The target is molybdopterin converting factor.

Target sequence: MVKVKLFATLIGFTGKRAMEINGVKTVRELLDKMDELFPGFKKEIEKGFMILVNGRNIEHLQGPETPLKEDDTVSVFPPAGGG

Starting nanobody, numbered sequentially along the chain: QVQLVESGGGLVQAGGSLRLSCAASGNLLRYAVVGWYRQTPGSQRELVATIVRRGSSYAGNTNYVDSVKGRFTISGDNAKNTVYLQMSSLKPEDTAVYYCNLEQIDEDDGGVYDYWGQGTQVTVSS

Here is the predicted structure of the unmutated complex.
């Protein structure tokens, strides 16, 4: 199972700081599952949230196709404030 | 290890103002969220406000619970590595112990680590 850590506004959006998700093999599948569980989740993170797998930004990995393994930690972290 | 030290609490009359400070020191990492929580006896800690820290910068992306919007402001001082909660138009229901929280991501192991201060009492008299 994959551990998901949620920050800032996502805590209010989902009601959770952390959760465990089973049956996902990529970041894309994880995000699809999260959006199914919490309608509007994908739209909320389009506000510039980063996705980190084990502390590494997926932009430096395989993006949405980044593979996920048992006991991986996926953090959905807000953007820094802008102008 | 991260240490958080809150200050600025006290007794104030309704309608008054206080500024809380949370000074952070230690092994501060690139991705963190600093928040103020408050707690009354017999209740769980309630989120009050958050501010995002990326690198050495508290660069905005603030969030507030509805009950404090327009009255409280969270901000950061990058040079002092200190987060403030400016509280205005205080009400008796704002009476609580206020806690500073820092939650950060360790890029080496992917772990997410929580740190809490000891708390500072705010008492708002009618």
């Amino acid at each position: 199972m994959v551990k998901v850590k949620l920050f800032a506004t996502l805590i209010g959006f989902t009601g959770k700081r952390a959760m465990e998700i089973n049956g996902v093999k990529t970041v894309r599948e994880l995000l699809d599952k999260m959006d199914e569980l919490f309608p509007g989740f994908k739209k909320e993170i389009e506000k510039g949230f980063m996705i980190l797998v084990n502390g590494r930004n997926i932009e430096h990995l395989q993006g949405p196709e980044t593979p996920l393994k048992e006991d991986d930690t996926v953090s959905v972290f807000p953007p820094a404030g802008g102008g | 290890q991260v240490q958080l030290v809150e200050s600025g609490g006290g007794l104030v009359q309704a309608g008054g103002s206080l500024r809380l400070s949370c000074a952070a020191s230690g092994n501060l990492l690139r991705y963190a969220v600093v928040g103020w929580y408050r707690q009354t006896p017999g209740s769980q800690r309630e989120l009050v406000a958050t501010i995002v820290r990326r690198g050495s910068s508290y660069a905005g992306n603030t969030n507030y619970v509805d009950s404090v919007k327009g009255r409280f402001t969270i901000s950061g001082d990058n040079a002092k590595n200190t987060v403030y909660l400016q509280m205005s138009s205080l009400k008796p229901e704002d009476t609580a112990v206020y806690y500073c929280n820092l939650e950060q991501i360790d890029e080496d192991d992917g772990g997410v680590y929580d740190y809490w201060g000891q708390g500072t009492q705010v008492t708002v008299s009618s």

All structures and binding outcomes described here were computed, and none was measured.

The first trial made the change E107L in the binder's CDR3, where Glu107 only grazed the target's Asn54 and Gly55. Leucine was predicted to be tolerated, with no clear gain, and was not kept. It rested against target Gly55, while binder Ile105 reached target Leu52. Contact with a glycine buries little surface, which may explain the indifference.

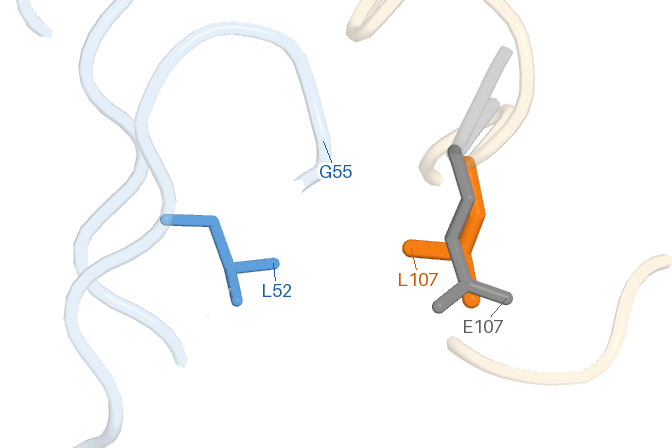
The E107L site beside target Leu52 and Gly55, with the old side chain in gray, the new one in orange and target residues in blue. These views use one predicted model apiece and draw its polar contacts as dashes; the text goes by what most predictions agree on, which may be fewer bonds.

Trial 2 combined A32V+V33Q in CDR1. Ala32 lay at the edge of target Phe77, and Val33 packed against target Phe7 and Phe77. The modelled interaction got stronger, and both changes were carried forward. Val32 remained peripheral, whereas Gln33 kept the Phe7 contact and hydrogen-bonded to the backbone of target Ala8. Binder Asn61 and Ile105 also gained contacts with target Pro78 and Leu52, respectively. Glutamine can both pack and satisfy an exposed backbone group, a plausible advantage, although neither change was tested alone.

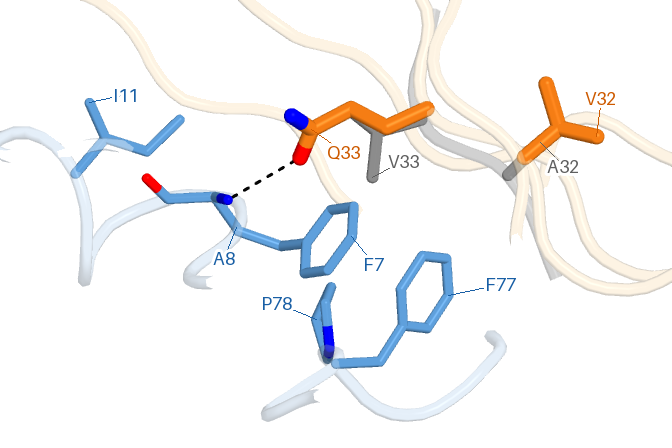
The A32V+V33Q sites with target Phe7, Ala8, Ile11, Phe77 and Pro78.

In trial 3, V52W+V112E replaced a CDR2 valine lying on target Phe77 and Pro78 and a CDR3 valine lying on target Lys5 and Phe7. The pair came out behind the best design so far in the prediction and was dropped. Trp52 extended to target Phe7 and Ala8, and Glu112 formed a salt bridge with target Lys5 and a hydrogen bond to Ser75. However, the binder shifted, gaining some contacts but losing those with target Leu52 (from Tyr31), Ala80 (from Arg54) and Pro78 (from Asn61). The bulky indole may have forced this rearrangement.

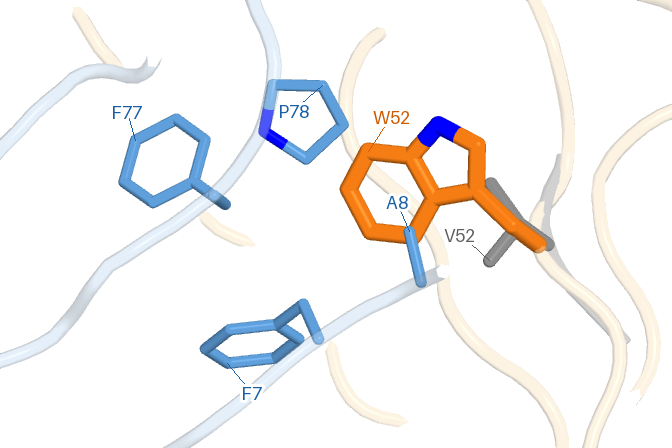
V52W near target Phe7, Ala8, Phe77 and Pro78, with the old binder superimposed on the new pose.

Trial 4 introduced A59S in CDR2, where alanine sat against Ala80 and Gly81 in the target's C-terminal tail. Predicted affinity was essentially unchanged, and alanine stayed. Ser59 merely brushed Gly81, and binder Asn61 lost target Pro78, so the added hydroxyl apparently offered nothing useful.

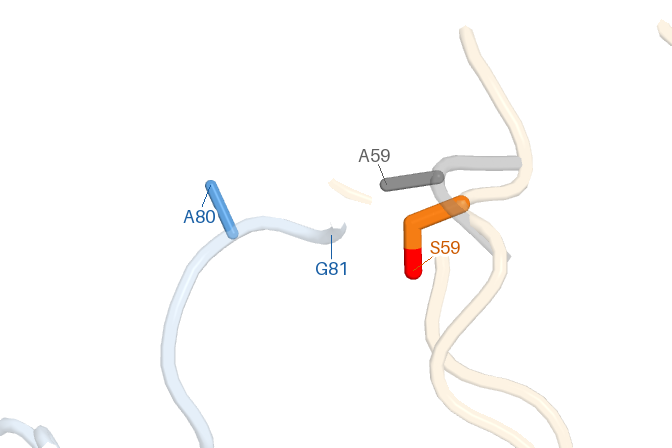
A59S alongside target Ala80 and Gly81.

Trial 5, E103D, shortened a CDR3 glutamate that packed against target Phe7 and formed a salt bridge with Arg17. The prediction scarcely moved, and glutamate was retained. Asp103 preserved both interactions, although binder Asn61 again lost target Pro78. Either acidic side chain seemed able to reach the arginine.

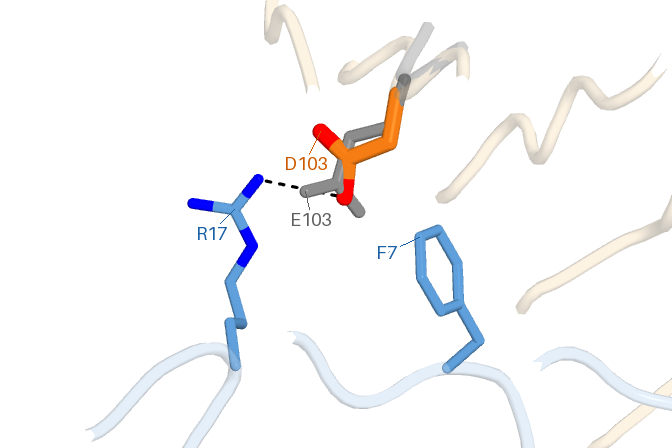
E103D with target Phe7 and Arg17.

For trial 6, the changes were Y31L+G110E. Tyr31 in CDR1 covered the target's Met50, Leu52 and Phe77, while Gly110 in CDR3 lay loosely beside its Asn54, Gly55 and Thr73. Together they were expected to reduce affinity and were discarded. Leu31 reached only Phe77, and Glu110 just skimmed Asn54. Poorer coverage of the hydrophobic patch was a likely cause, though the glutamate may have contributed.

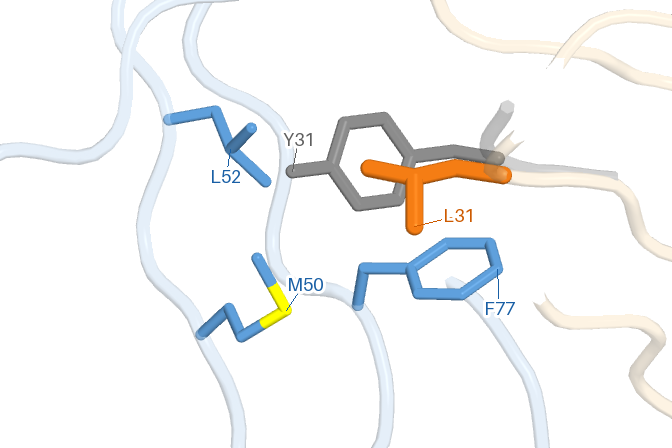
Y31L facing target Met50, Leu52 and Phe77.

Trial 7 placed V52S+R54V in CDR2, where Val52 contacted target Phe77 and Pro78, and Arg54 contacted target Met50 and Ala80. This variant came out ahead in the prediction and became the best design so far. Ser52 kept Phe77, Val54 packed on Phe77 and Ala80, and the binder's framework Asn63 gained a hydrogen bond to the backbone of target Ala8. Smaller residues, and the removal of a charge from a nonpolar surface, may have let the loop settle better, but the credit could not be divided.

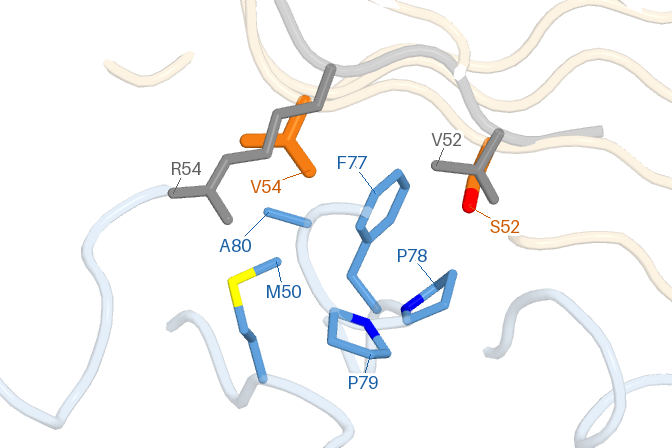
The V52S+R54V sites with target Met50, Phe77, Pro78, Pro79 and Ala80.

In trial 8, N101W replaced a CDR3 asparagine that hydrogen-bonded to target Arg17. The modelled interaction became much weaker, and the change was rejected. Trp101 lay against Arg17 without that bond, and binder Asn63 lost its bond to target Ala8. Added packing by binder Ser52 and Val112 did not compensate, suggesting that the site suited a small polar partner for the arginine.

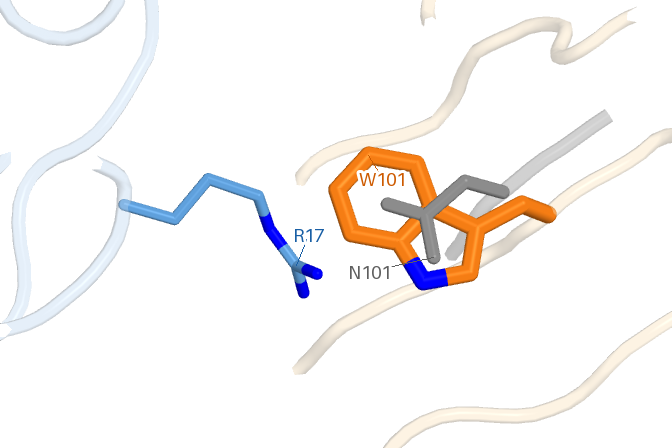
N101W next to target Arg17.

Trial 9 paired R53K+D106L. Arg53 in CDR2 made only glancing contact with target Phe77, as did Asp106 in CDR3 with target Asn54 and Gly55. The combination was predicted to be severely damaging and was abandoned. No reliable binding pose emerged, and the slight original contacts did not explain so large an effect.

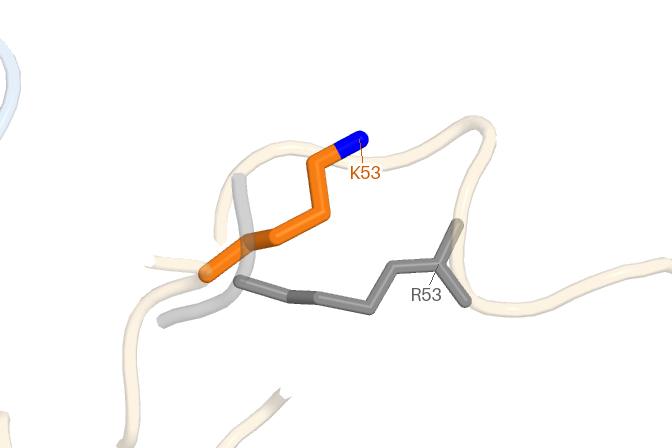
R53K, with the variant superimposed on the earlier design's pose and no target residue near enough to draw.

Trial 10 applied D106I+G110M to CDR3 residues that both bordered target Asn54 and Gly55, with Gly110 also near Thr73. This variant fell far behind in the prediction and was set aside. Again, the binder could not be placed with confidence. Both trials that made position 106 hydrophobic ended this way, hinting that aspartate supported the loop's shape, but each included a second change.

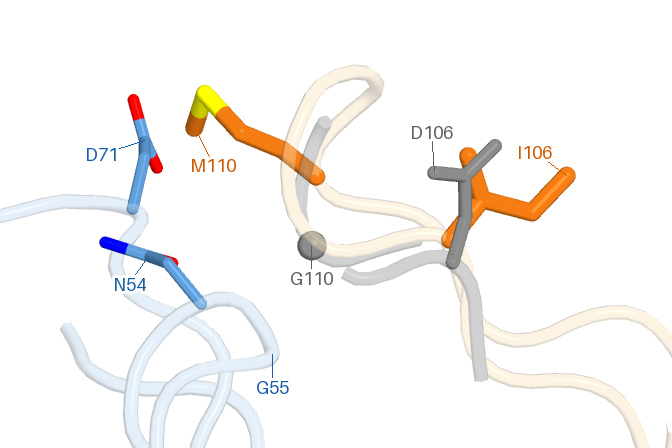
D106I+G110M near target Asn54, Gly55 and Asp71, with the variant overlaid on the earlier design's pose.

Trial 11 tested E107F alone, at the glutamate then skirting target Asn54, Gly55 and Arg56. It was expected to reduce affinity sharply and was not adopted. The pose was too uncertain for contacts to be assigned. Since leucine had been tolerated in the starting design, the rigid ring seemed a likelier problem than the loss of charge.

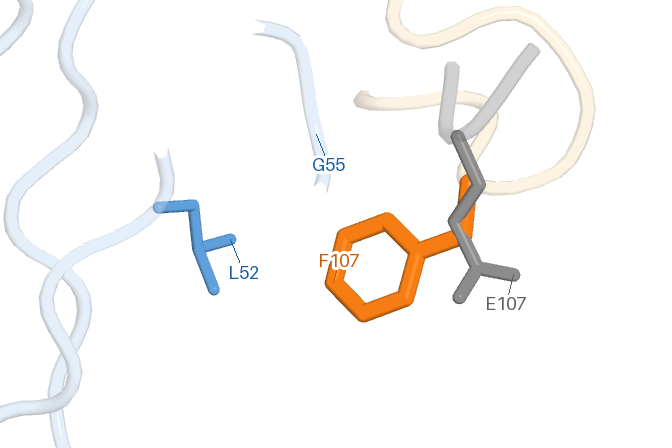
E107F beside target Leu52 and Gly55.

With G110L+V112R, trial 12 altered the glycine beside target Asn54, Gly55 and Thr73 and the valine resting on target Lys5. The modelled interaction weakened greatly, so neither change was kept. Leu110 packed against Asn54, while Arg112 came close to target Lys3. Repulsion between these positive charges probably contributed, although the leucine's share was unknown.

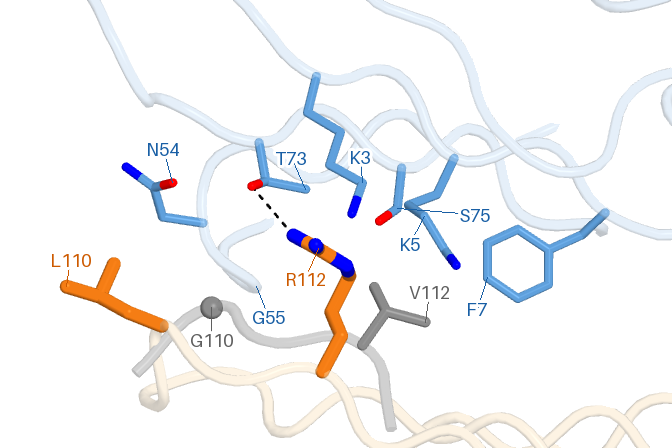
G110L+V112R with target Lys3, Lys5, Phe7, Asn54, Gly55, Thr73 and Ser75.

Trial 13 joined A59Q+G110S, changing the alanine against target Gly81 and the same CDR3 glycine. The prediction put the pair behind the best design so far, which stood. Gln59 packed on target Ala80 and Gly81 and hydrogen-bonded to the latter's backbone, Ser110 met target Asn54, and binder Glu103 gained a salt bridge with target Lys5. These added contacts left the decline unexplained.

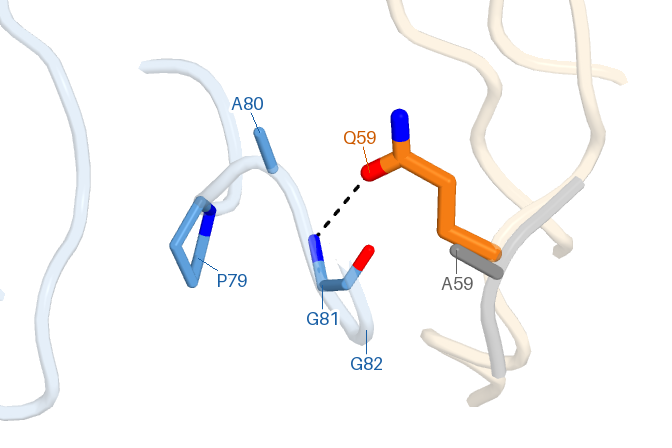
A59Q along target Pro79, Ala80, Gly81 and Gly82.

Trial 14 examined Y31H+N101V, replacing the tyrosine over target Met50, Leu52 and Phe77 and the asparagine bonded to target Arg17. Predicted binding was weaker, and both original residues stayed. His31 no longer reached Met50, and Val101 made no consistent contact with the target, although binder Val112 gained target Phe7. Either the smaller ring or the missing hydrogen bond could have been responsible.

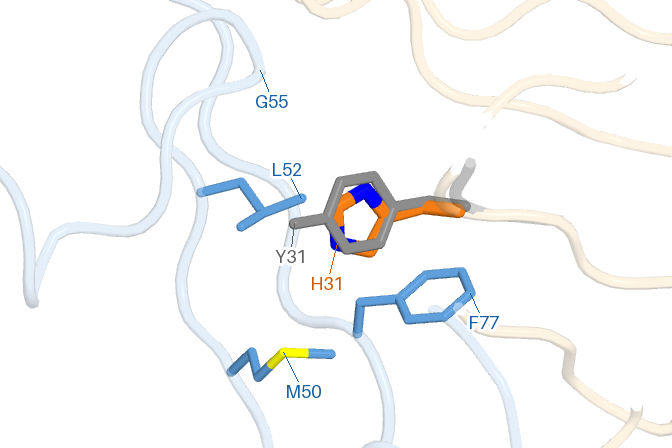
Y31H with target Met50, Leu52, Gly55 and Phe77.

Trial 15 brought E107H+D114E into CDR3, where Glu107 bordered target Asn54, Gly55 and Arg56, and Asp114 formed a salt bridge with target Arg17. The pair was predicted to be highly damaging and went no further. No dependable pose was obtained. Histidine may have shared phenylalanine's difficulty at position 107, though an effect of lengthening the acid at 114 could not be excluded.

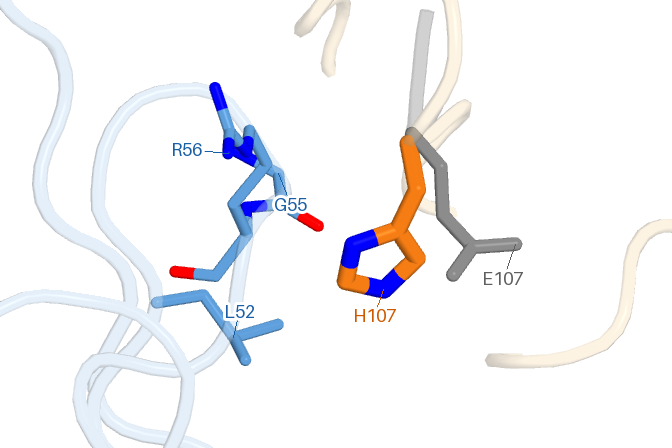
E107H near target Leu52, Gly55 and Arg56, with the variant placed on the earlier design's pose.

In trial 16, R53F replaced the CDR2 arginine at the fringe of target Phe77. The change was expected to enhance affinity and was carried forward. Phe53 itself remained marginal, but binder Ser52 and Val112 gained packing on target Pro78 and Phe7, respectively. Binder Gly110 formed a backbone-to-backbone hydrogen bond with target Asn54, while binder Asn63 lost its bond to target Ala8. The benefit was therefore probably indirect, perhaps arising from how the binder's loops were held.

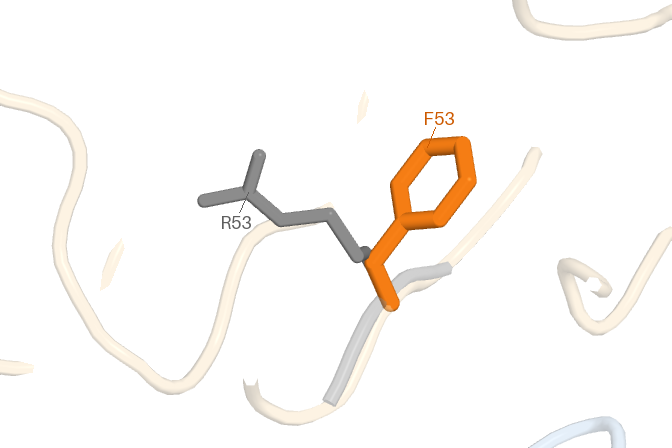
R53F, with no target residue close enough to be shown.

Trial 17 combined V32N+E103D, at the valine grazing target Phe77 and the glutamate engaging target Phe7 and Arg17. The modelled interaction got weaker, and the pair was dropped. Both positions kept their contacts, but binder Gly110 lost its backbone bond to target Asn54. Because E103D alone had been tolerated in an earlier design, suspicion fell on Asn32, which may have supported CDR1 less well than valine.

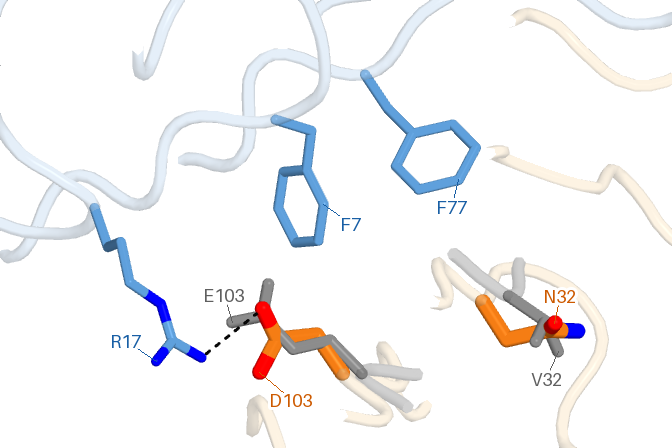
V32N+E103D with target Phe7, Arg17 and Phe77.

Trial 18 made F53Y+G110R, changing the phenylalanine near target Phe77 and the glycine bonded to the backbone of target Asn54. The two were predicted to be tolerated without improvement and were not retained. Tyr53 stayed peripheral. Arg110 packed on target Asn54, formed a salt bridge with Asp72 and made a backbone hydrogen bond with Thr73, but also approached the positively charged Lys69. Binder Asp108 and Asp109 took over backbone bonding to target Asn54, binder Glu103 paired with target Lys5, and binder Val112 lost target Phe7. Gains and losses apparently balanced.

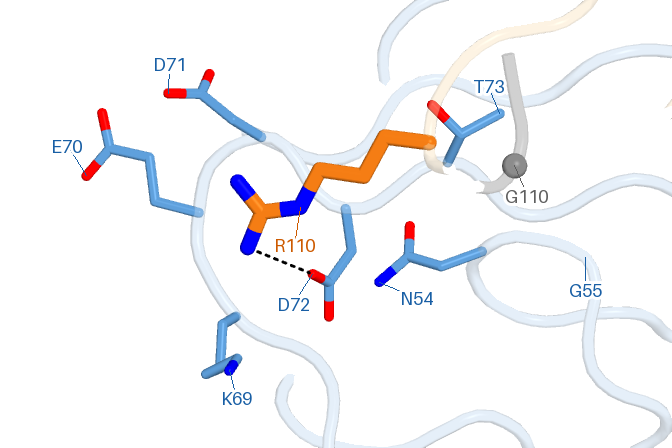
G110R among target Asn54, Gly55, Lys69, Glu70, Asp71, Asp72 and Thr73.

In trial 19, Y31F+E107F replaced the tyrosine on target Met50, Leu52 and Phe77 and the glutamate that by then made a backbone hydrogen bond with target Arg56. The variant came out far behind in the prediction and was rejected. Phe31 preserved the tyrosine's packing, and Phe107 lay on target Leu52 and Gly55, but the Arg56 bond disappeared. Binder Gly110 and Val112 also lost their respective holds on target Asn54 and Phe7. Given its earlier effect alone, E107F was the likelier cause.

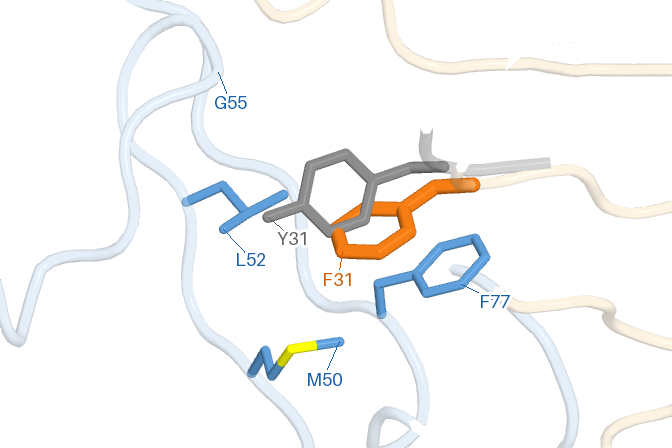
Y31F against target Met50, Leu52, Gly55 and Phe77.

The best design overall was that of trial 16, carrying A32V+V33Q+V52S+R53F+R54V. Its interface was confidently modelled, and it was predicted to bind far more strongly than the starting nanobody.

Final sequence: QVQLVESGGGLVQAGGSLRLSCAASGNLLRYVQVGWYRQTPGSQRELVATISFVGSSYAGNTNYVDSVKGRFTISGDNAKNTVYLQMSSLKPEDTAVYYCNLEQIDEDDGGVYDYWGQGTQVTVSS

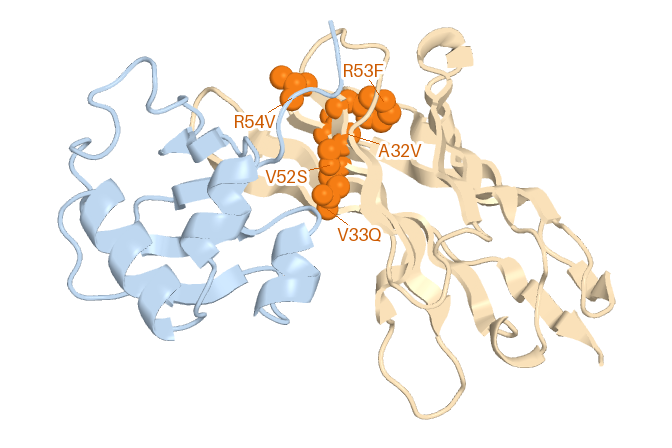
The final complex, with the target in pale blue, the binder in pale orange and side chains differing from the start as orange spheres.

Overall, the predictions favored close coverage of the target's hydrophobic Phe7, Met50, Leu52 and Phe77. On the binder, this meant a large aromatic residue at 31, aliphatic residues at 54, 105 and 112, a small residue at 52, and glutamine at 33 to reach the backbone of target Ala8. Valine at 32 and an aromatic residue at 53 seemed to help indirectly. Around this core, the target's Arg17 was best met by acidic binder residues at 103 and 114, with asparagine preferred at 101. Binder Ala59, Asn61, Glu107 and Gly110 made hydrogen bonds involving the backbone at target Gly81, Pro79, Arg56 and Asn54, respectively, although glycine at 110 was not indispensable.

The predictions disfavored aromatic rings at binder position 107 and tryptophan at 101. On the weaker evidence of paired changes, they also argued against smaller residues at 31, bulk at 52, hydrophobic replacements for Asp106, and positive charge at 112 near the target's lysines. Extra contacts did not by themselves improve predicted binding, particularly when they displaced existing ones.